Q: What is the target?

A: It is the bacillithiol system redox-active protein YtxJ from Gemmatimonadota, possibly just one domain of it. The binder is a nanobody.

Q: These are the starting sequences.

Target: MLRISSEADVDSALSQPLAILYKHSPICPTSGMAYEEMRSLHHLHGDVPVYVVDVVQARPLSRYIAERAGVVHASPQAIILRAGIPAWHASHFDIRAEVIARRLTLLKAETKVQEDSA

Nanobody: QVQLVESGGGLVQAGGSLRLSCAASGRGVRIEAMGWFRQAPGKERDIVAAIGWSGGSTYYADSVKGRFTISRDNAKNTVYLQMNSLKPEDTAVYYCNALYKDDDTGEYLISWGQGTQVTVSS

The predicted pose of the binder on its target:
Amino acid sequence: MLRISSEADVDSALSQPLAILYKHSPICPTSGMAYEEMRSLHHLHGDVPVYVVDVVQARPLSRYIAERAGVVHASPQAIILRAGIPAWHASHFDIRAEVIARRLTLLKAETKVQEDSA
Amino acid sequence: QVQLVESGGGLVQAGGSLRLSCAASGRGVRIEAMGWFRQAPGKERDIVAAIGWSGGSTYYADSVKGRFTISRDNAKNTVYLQMNSLKPEDTAVYYCNALYKDDDTGEYLISWGQGTQVTVSS
């Protein structure tokens, strides 16, 4: 998983065909569980980059992500980005590796269908 | 807003046990999760364990897995930490926190307790 600390790093994530932005809060009681889910997800889908920001240390960057992705801020929060557009997001206990993995599979299948039917 | 009161800390010999309690109070709030954190001198405050308030979700730091058990009593708005097989490296101030939703604003907030000292002698 890739730790980010600049707006340029966020812009790199937005340039990916498929990526996850994960906002981590080291002081939230749900963050340990959320982080373990994100590690499990990355193990299952290592081809999808996961970008991690610490929202306590990088509050302006967390606001920049909310503005650029168009998703109301929460932490911990995971956002699936497809070509820079938010396709799915969740916070706290809704951050589940199996749920995100199924959503990634659906998004990959949608992309393939659109390419084939052009 | 939520107020948190920890209790149950103290001095114990290595291999011993302690049970920490943290009672939450406040009106117009919905607790979503509670956690235990600890801070040893010269170190950052680290998560120890956490529990979801309506589901069965729990989390344990690797250093305490198999030795510590987090539990809750929703009727009393209280979280517990059963600490078994204590080691000198478990010596720290233990803090409780809670993630809750303010019913009036819908905002997620975190409150901390004052901390309770746990000292494990060899």

Where is the site?

A: It spans the target's loop residues Pro26, Ile27, Cys28, Pro29, His92 and Phe93, and its helical residues Thr30, Gly32, Met33 and Glu36. Numbering is sequential along each chain, with no antibody scheme. All structures and binding effects here are computed, not measured.

Q: The first candidate combines A50F and N97M. What do those binder positions do?

A: Ala50 in CDR2 and Asn97 in CDR3 both touch target Pro29, and Asn97 hydrogen-bonds to the backbone of target Ile27. The pair is predicted to be severely damaging, and no reliable pose emerges. Crowding or loss of the hydrogen bond could be responsible. The starting design remains the running best.

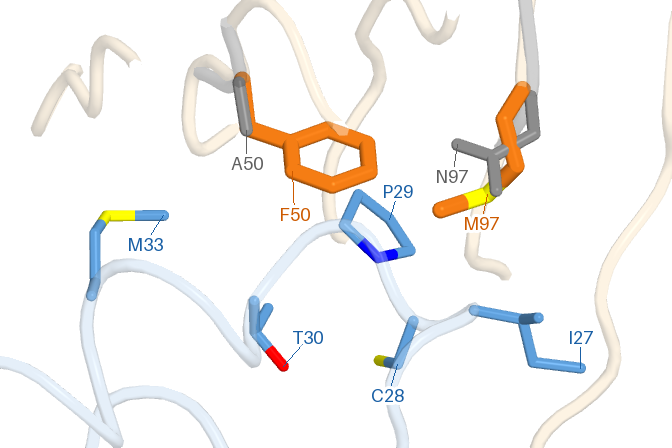
A50F and N97M are overlaid on the earlier pose near target Ile27 and Pro29, with old side chains gray, new ones orange and target residues blue. In every panel, a dashed line is a polar contact in that particular model; the discussion ignores those that don't recur across predictions.

Q: What about A33V with L99F?

A: Binder Ala33 in CDR1 rests against target Pro29 and Phe93, while Leu99 in CDR3 meets target Cys28, Pro29 and His92. Computed binding goes down sharply, leaving the pose uncertain. Both replacements add bulk around the proline, but their effects cannot be separated.

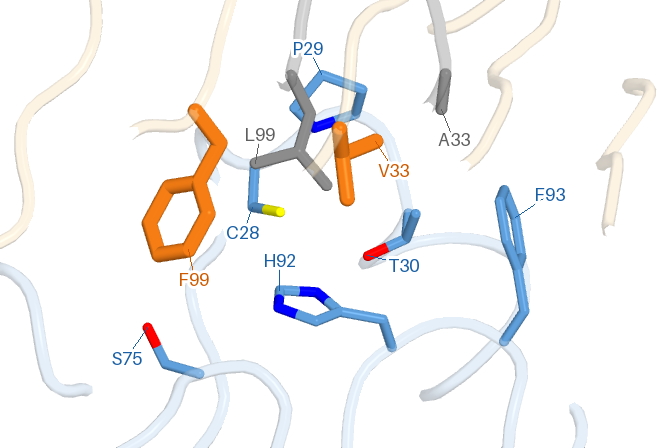
A33V and L99F are shown with target Cys28, Pro29, His92 and Phe93.

Q: And A33Y alone?

A: This puts a phenol ring where the binder's methyl group meets target Pro29 and Phe93. It is predicted to destabilize the complex greatly. There is no dependable pose, but the space probably cannot hold a ring.

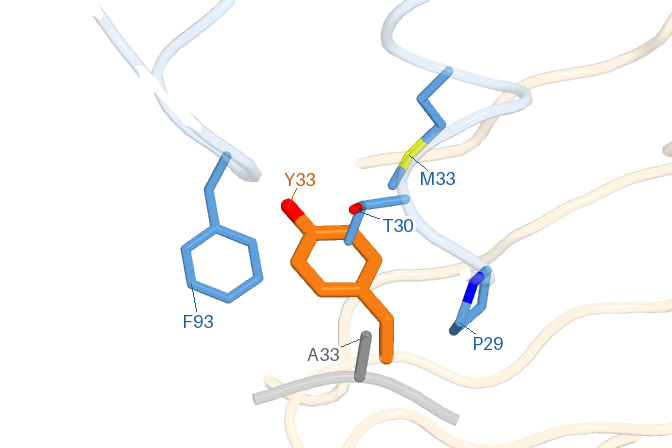
A33Y is shown with target Pro29 and Phe93.

Q: How does L99G with Y108K fare?

A: In CDR3, Leu99 lies against target Cys28, Pro29 and His92, and Tyr108 only grazes that histidine. The candidate underperforms badly in silico and cannot be placed reliably. Glycine removes a nonpolar side chain and lysine adds a charge; either might matter.

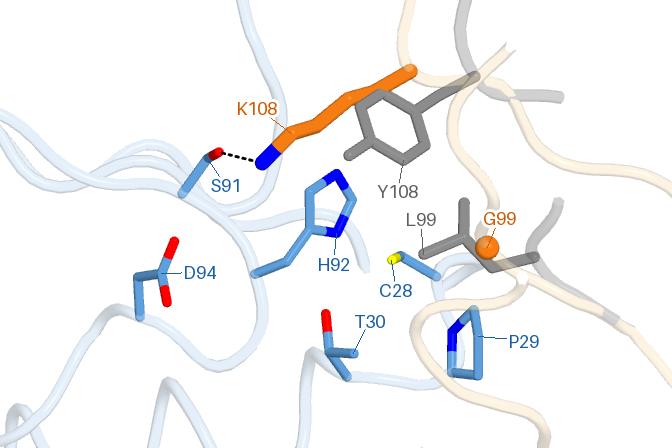
L99G and Y108K are shown with target Cys28, Pro29 and His92.

Q: What does I110F do?

A: Binder Ile110, also in CDR3, touches target Cys28. Predicted binding is greatly reduced, with no trustworthy pose. Phenylalanine is nonpolar too, so its larger, flatter shape is the likely problem.

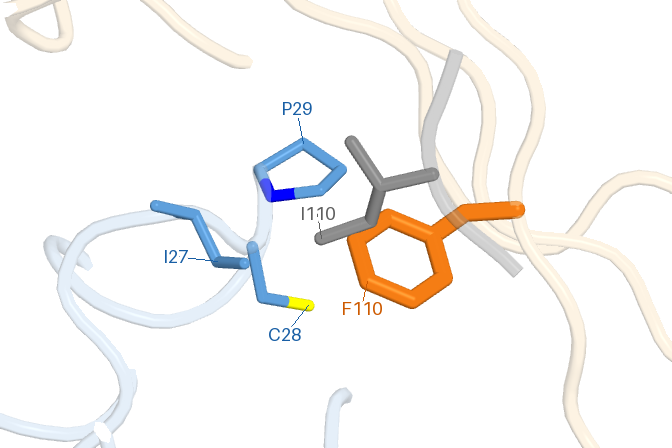
I110F is shown with target Ile27, Cys28 and Pro29.

Q: What happens with Y59H?

A: Tyr59 in the binder's CDR2 lies along the target helix at Gly32, Met33 and Glu36. The replacement is predicted to be tolerated, with no clear gain, so it is not kept. Histidine holds the same contacts and adds a hydrogen bond to Glu36. One flat ring can apparently stand in for another, and an extra hydrogen bond need not help, perhaps because it competes with water.

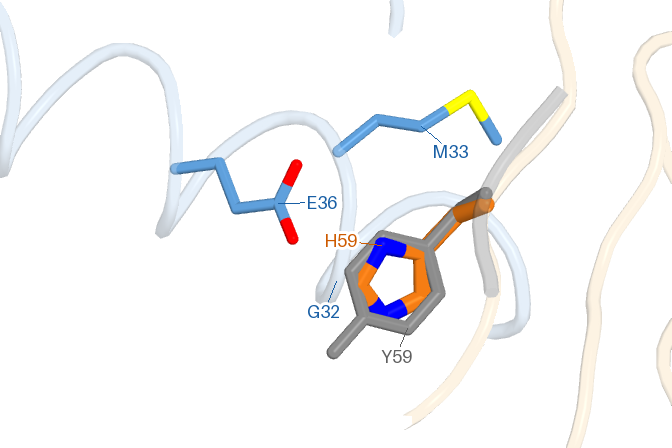
Y59H is shown with target Gly32, Met33 and Glu36.

Q: And S57Y, in the same loop?

A: Binder Ser57 touches target Phe93. Predicted binding is essentially unchanged, and the running best stands. The new tyrosine contacts target Met33 and Phe93 and hydrogen-bonds to the backbone of Pro29, but binder Tyr59 loses its contact with Met33. Gain and loss may cancel.

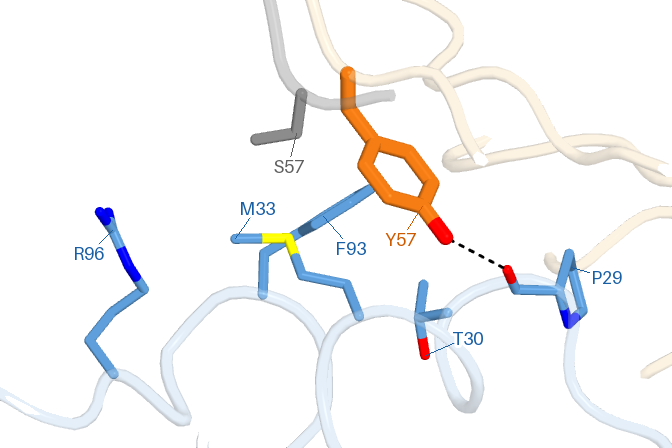
S57Y is shown with target Pro29, Met33 and Phe93.

Q: How about N97T?

A: Binder Asn97 supplies the hydrogen bond to the target's Ile27 backbone and touches Pro29. Computed binding goes down steeply, and the pose is unresolved. Threonine is polar but shorter and branched, so it probably cannot reproduce the amide's reach and geometry.

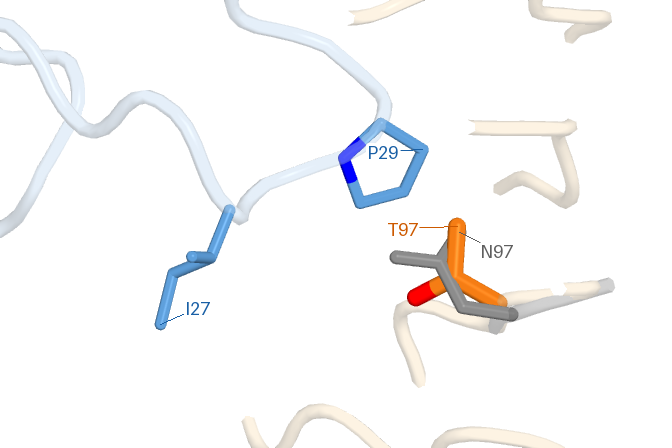
N97T is shown with target Ile27 and Pro29.

Q: What comes of pairing L99F with I110M?

A: Both original binder residues touch target Cys28, with Leu99 also meeting Pro29 and His92. The pair is predicted to destabilize the complex severely, and no convincing pose is found. Staying nonpolar seems insufficient here, though neither replacement can be singled out.

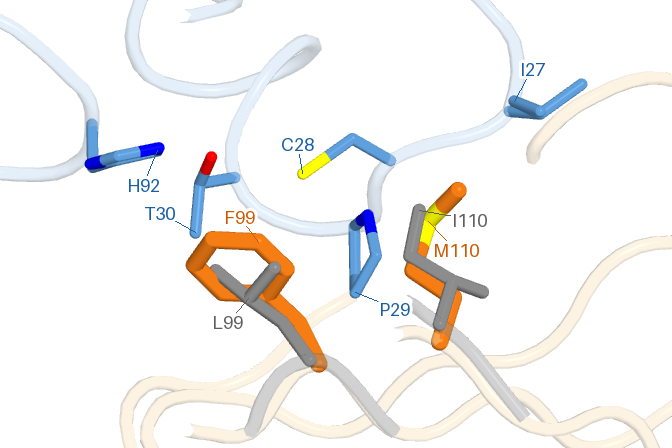
L99F and I110M are shown with target Cys28, Pro29 and His92.

Q: And L99V?

A: This shortens the binder side chain that spans target Cys28, Pro29 and His92. It plainly underperforms in silico. The pose is uncertain, but valine, which branches closer to the backbone, may not fill the space as leucine does.

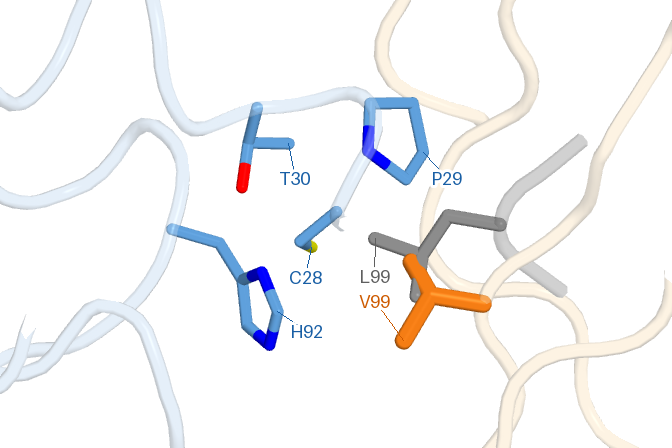
L99V is shown with target Cys28, Pro29 and His92.

Q: What about A33R with Y108R?

A: Binder Ala33 sits against target Pro29 and Phe93, and Tyr108 brushes target His92. Together the replacements are predicted to be highly damaging, with no credible pose. A long, charged side chain seems ill suited to alanine's snug nonpolar spot, but the other arginine may contribute.

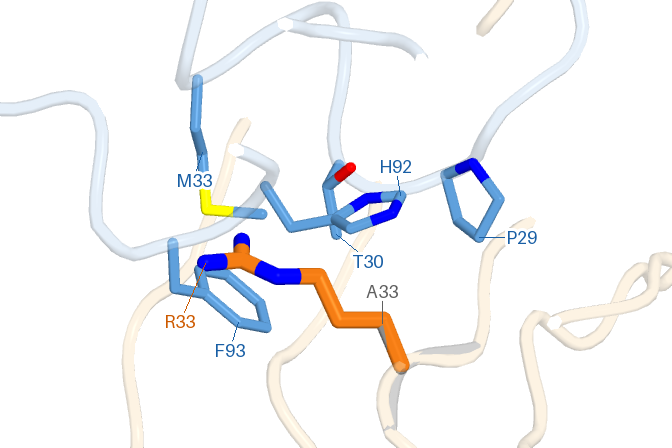
A33R is overlaid on the earlier pose near target Pro29, His92 and Phe93.

Q: What is the effect of E32D?

A: Glu32 in the binder's CDR1 makes only marginal contact with target Phe93. The replacement is predicted to be tolerated without benefit and is not carried forward. Aspartate is just as peripheral, so shortening the acid probably changes little at the interface.

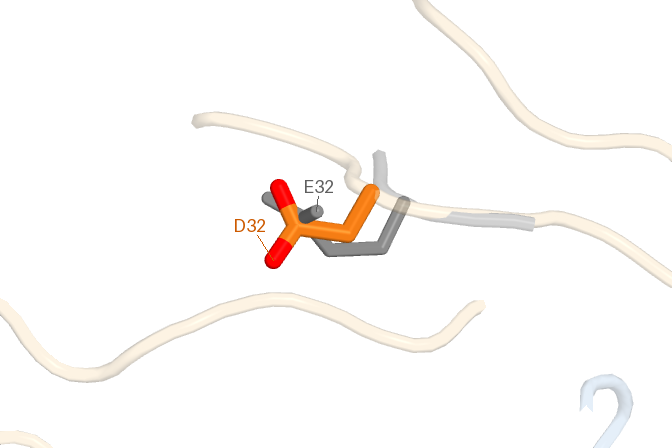
E32D is shown with no target residue close enough to be drawn.

Q: How does Y59E do?

A: It takes away the binder's ring beside target Gly32, Met33 and Glu36. Predicted binding is clearly reduced, and the nanobody has no reliable placement. Losing the flat surface could explain this, as could putting a negative charge near Glu36.

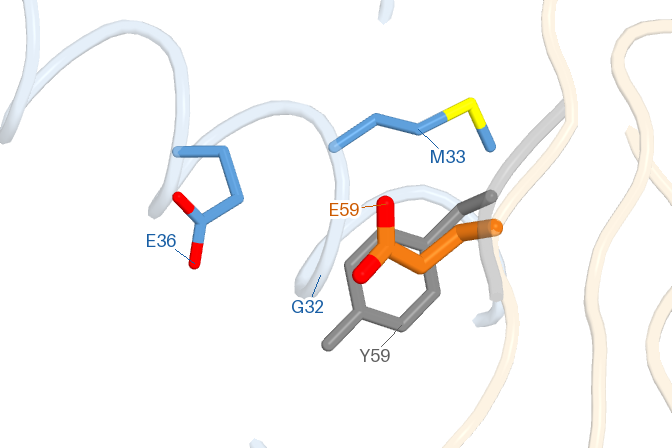
Y59E is shown with target Gly32, Met33 and Glu36.

Q: And the opposite charge, Y59R?

A: The same ring leaves the same stretch of target helix, and computed binding goes down drastically. No dependable pose shows arginine pairing with target Glu36. Since both charges do poorly while histidine is tolerated, ring shape probably matters more than charge complementarity.

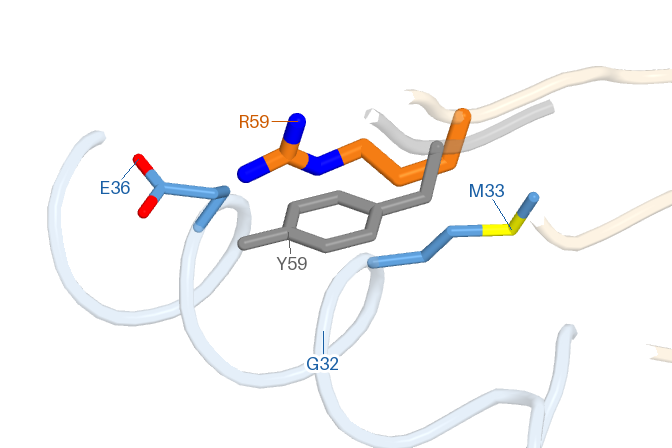
Y59R is shown with target Gly32, Met33 and Glu36.

Q: What happens with S57I?

A: This replaces the binder's small polar serine next to target Phe93. It is predicted to be clearly advantageous and becomes the running best. Isoleucine keeps the Phe93 contact, while binder framework residues Phe37 and Ile47 gain contact with target Pro29. A compact nonpolar side chain may suit the phenyl ring and let the nanobody settle closer, without disturbing its neighbor Tyr59 as tyrosine does.

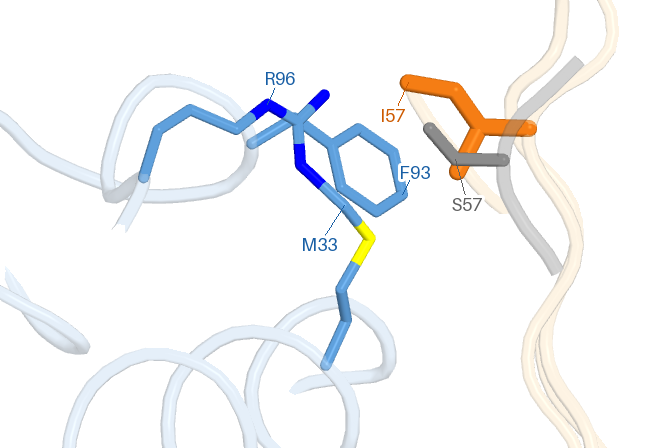
S57I is shown with target Met33 and Phe93.

Q: With S57I carried forward, what do A33V and Y59S do?

A: Binder Ala33 touches target Pro29 and Phe93, and Tyr59 covers target Gly32, Met33 and Glu36. The candidate underperforms the running best by a wide margin in silico, with an undetermined pose. Crowding by valine and loss of the ring are both plausible causes.

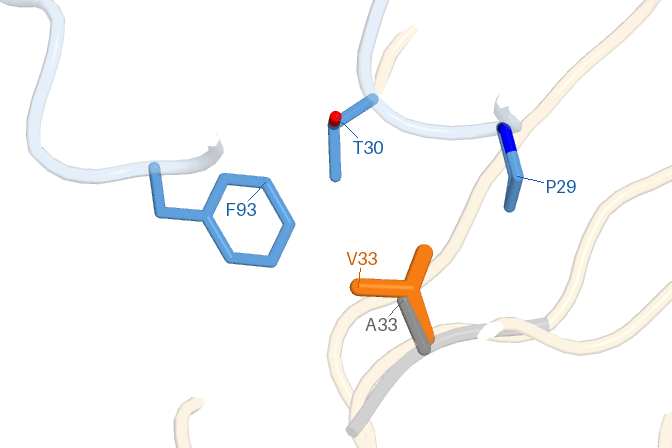
The A33V replacement is shown with target Pro29, Thr30 and Phe93.

Q: And L99G by itself?

A: It removes the binder side chain that meets target Cys28, Pro29 and His92. This is predicted to destabilize the complex strongly, and no reliable pose remains. Glycine likely leaves a gap and loosens CDR3. Valine's milder loss also fits a need to fill this space.

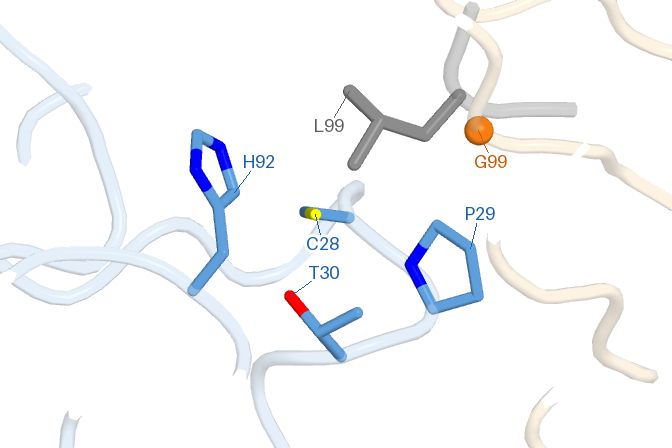
L99G is shown with target Cys28, Pro29 and His92.

Q: What about E32Y with D102L?

A: Binder Glu32 only skims target Phe93, and Asp102 in CDR3 has no persistent target contact. Predicted binding is clearly improved, making this the running best. Tyrosine lies against target Thr30, His92 and Phe93, while the new leucine still makes no lasting contact. The ring's added surface is a plausible cause, but neither replacement appears alone, and removing negative charge or altering CDR3 could also contribute.

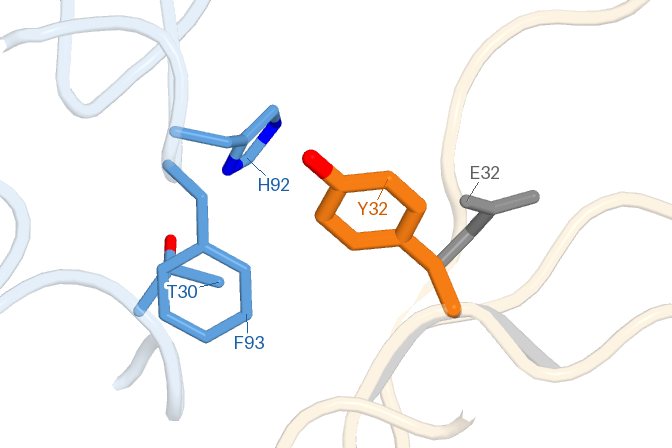
E32Y is shown with target Thr30, His92 and Phe93.

Q: Which design is best overall?

A: The one carrying E32Y, S57I and D102L. It far outperforms the start in silico, although its predicted interface is only moderately confident.

Its sequence is: QVQLVESGGGLVQAGGSLRLSCAASGRGVRIYAMGWFRQAPGKERDIVAAIGWSGGITYYADSVKGRFTISRDNAKNTVYLQMNSLKPEDTAVYYCNALYKLDDTGEYLISWGQGTQVTVSS

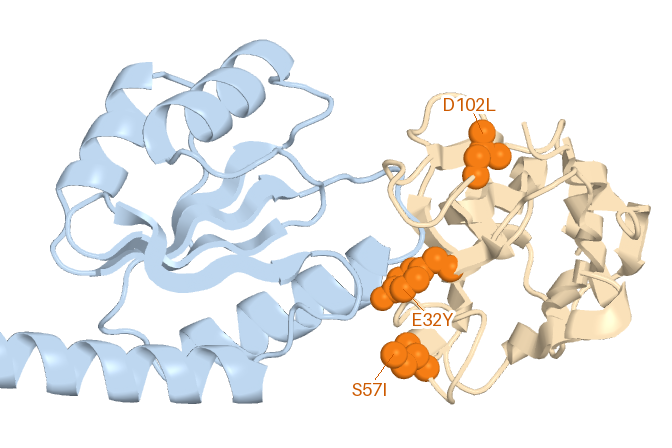
The final complex is shown with the target pale blue, the binder pale orange and the side chains that differ from the start as orange spheres.

Q: What does this target want from a binder?

A: The predictions favor a close, largely nonpolar fit around the target's Ile27, Cys28 and Pro29. On the binder, that means small Ala33, aliphatic Leu99 and Ile110, and the Asn97 amide for the backbone hydrogen bond. Binder Ala50, Phe37, Ile47 and Trp112 complete that surface, though none is varied alone.

Along the target helix, the predictions favor a ring at binder position 59, either tyrosine or histidine. Near target Phe93, they favor isoleucine at binder position 57, which also reaches target Met33 in the final design, and tyrosine at 32, with the caveat that it arrives together with Leu102.

They disfavor bulky rings at binder positions 33 and 110, shrinking Leu99, replacing Asn97 even with polar threonine, and putting glutamate or arginine at 59. The computed gains come from building on the edge of the interface while preserving the fit around target Pro29.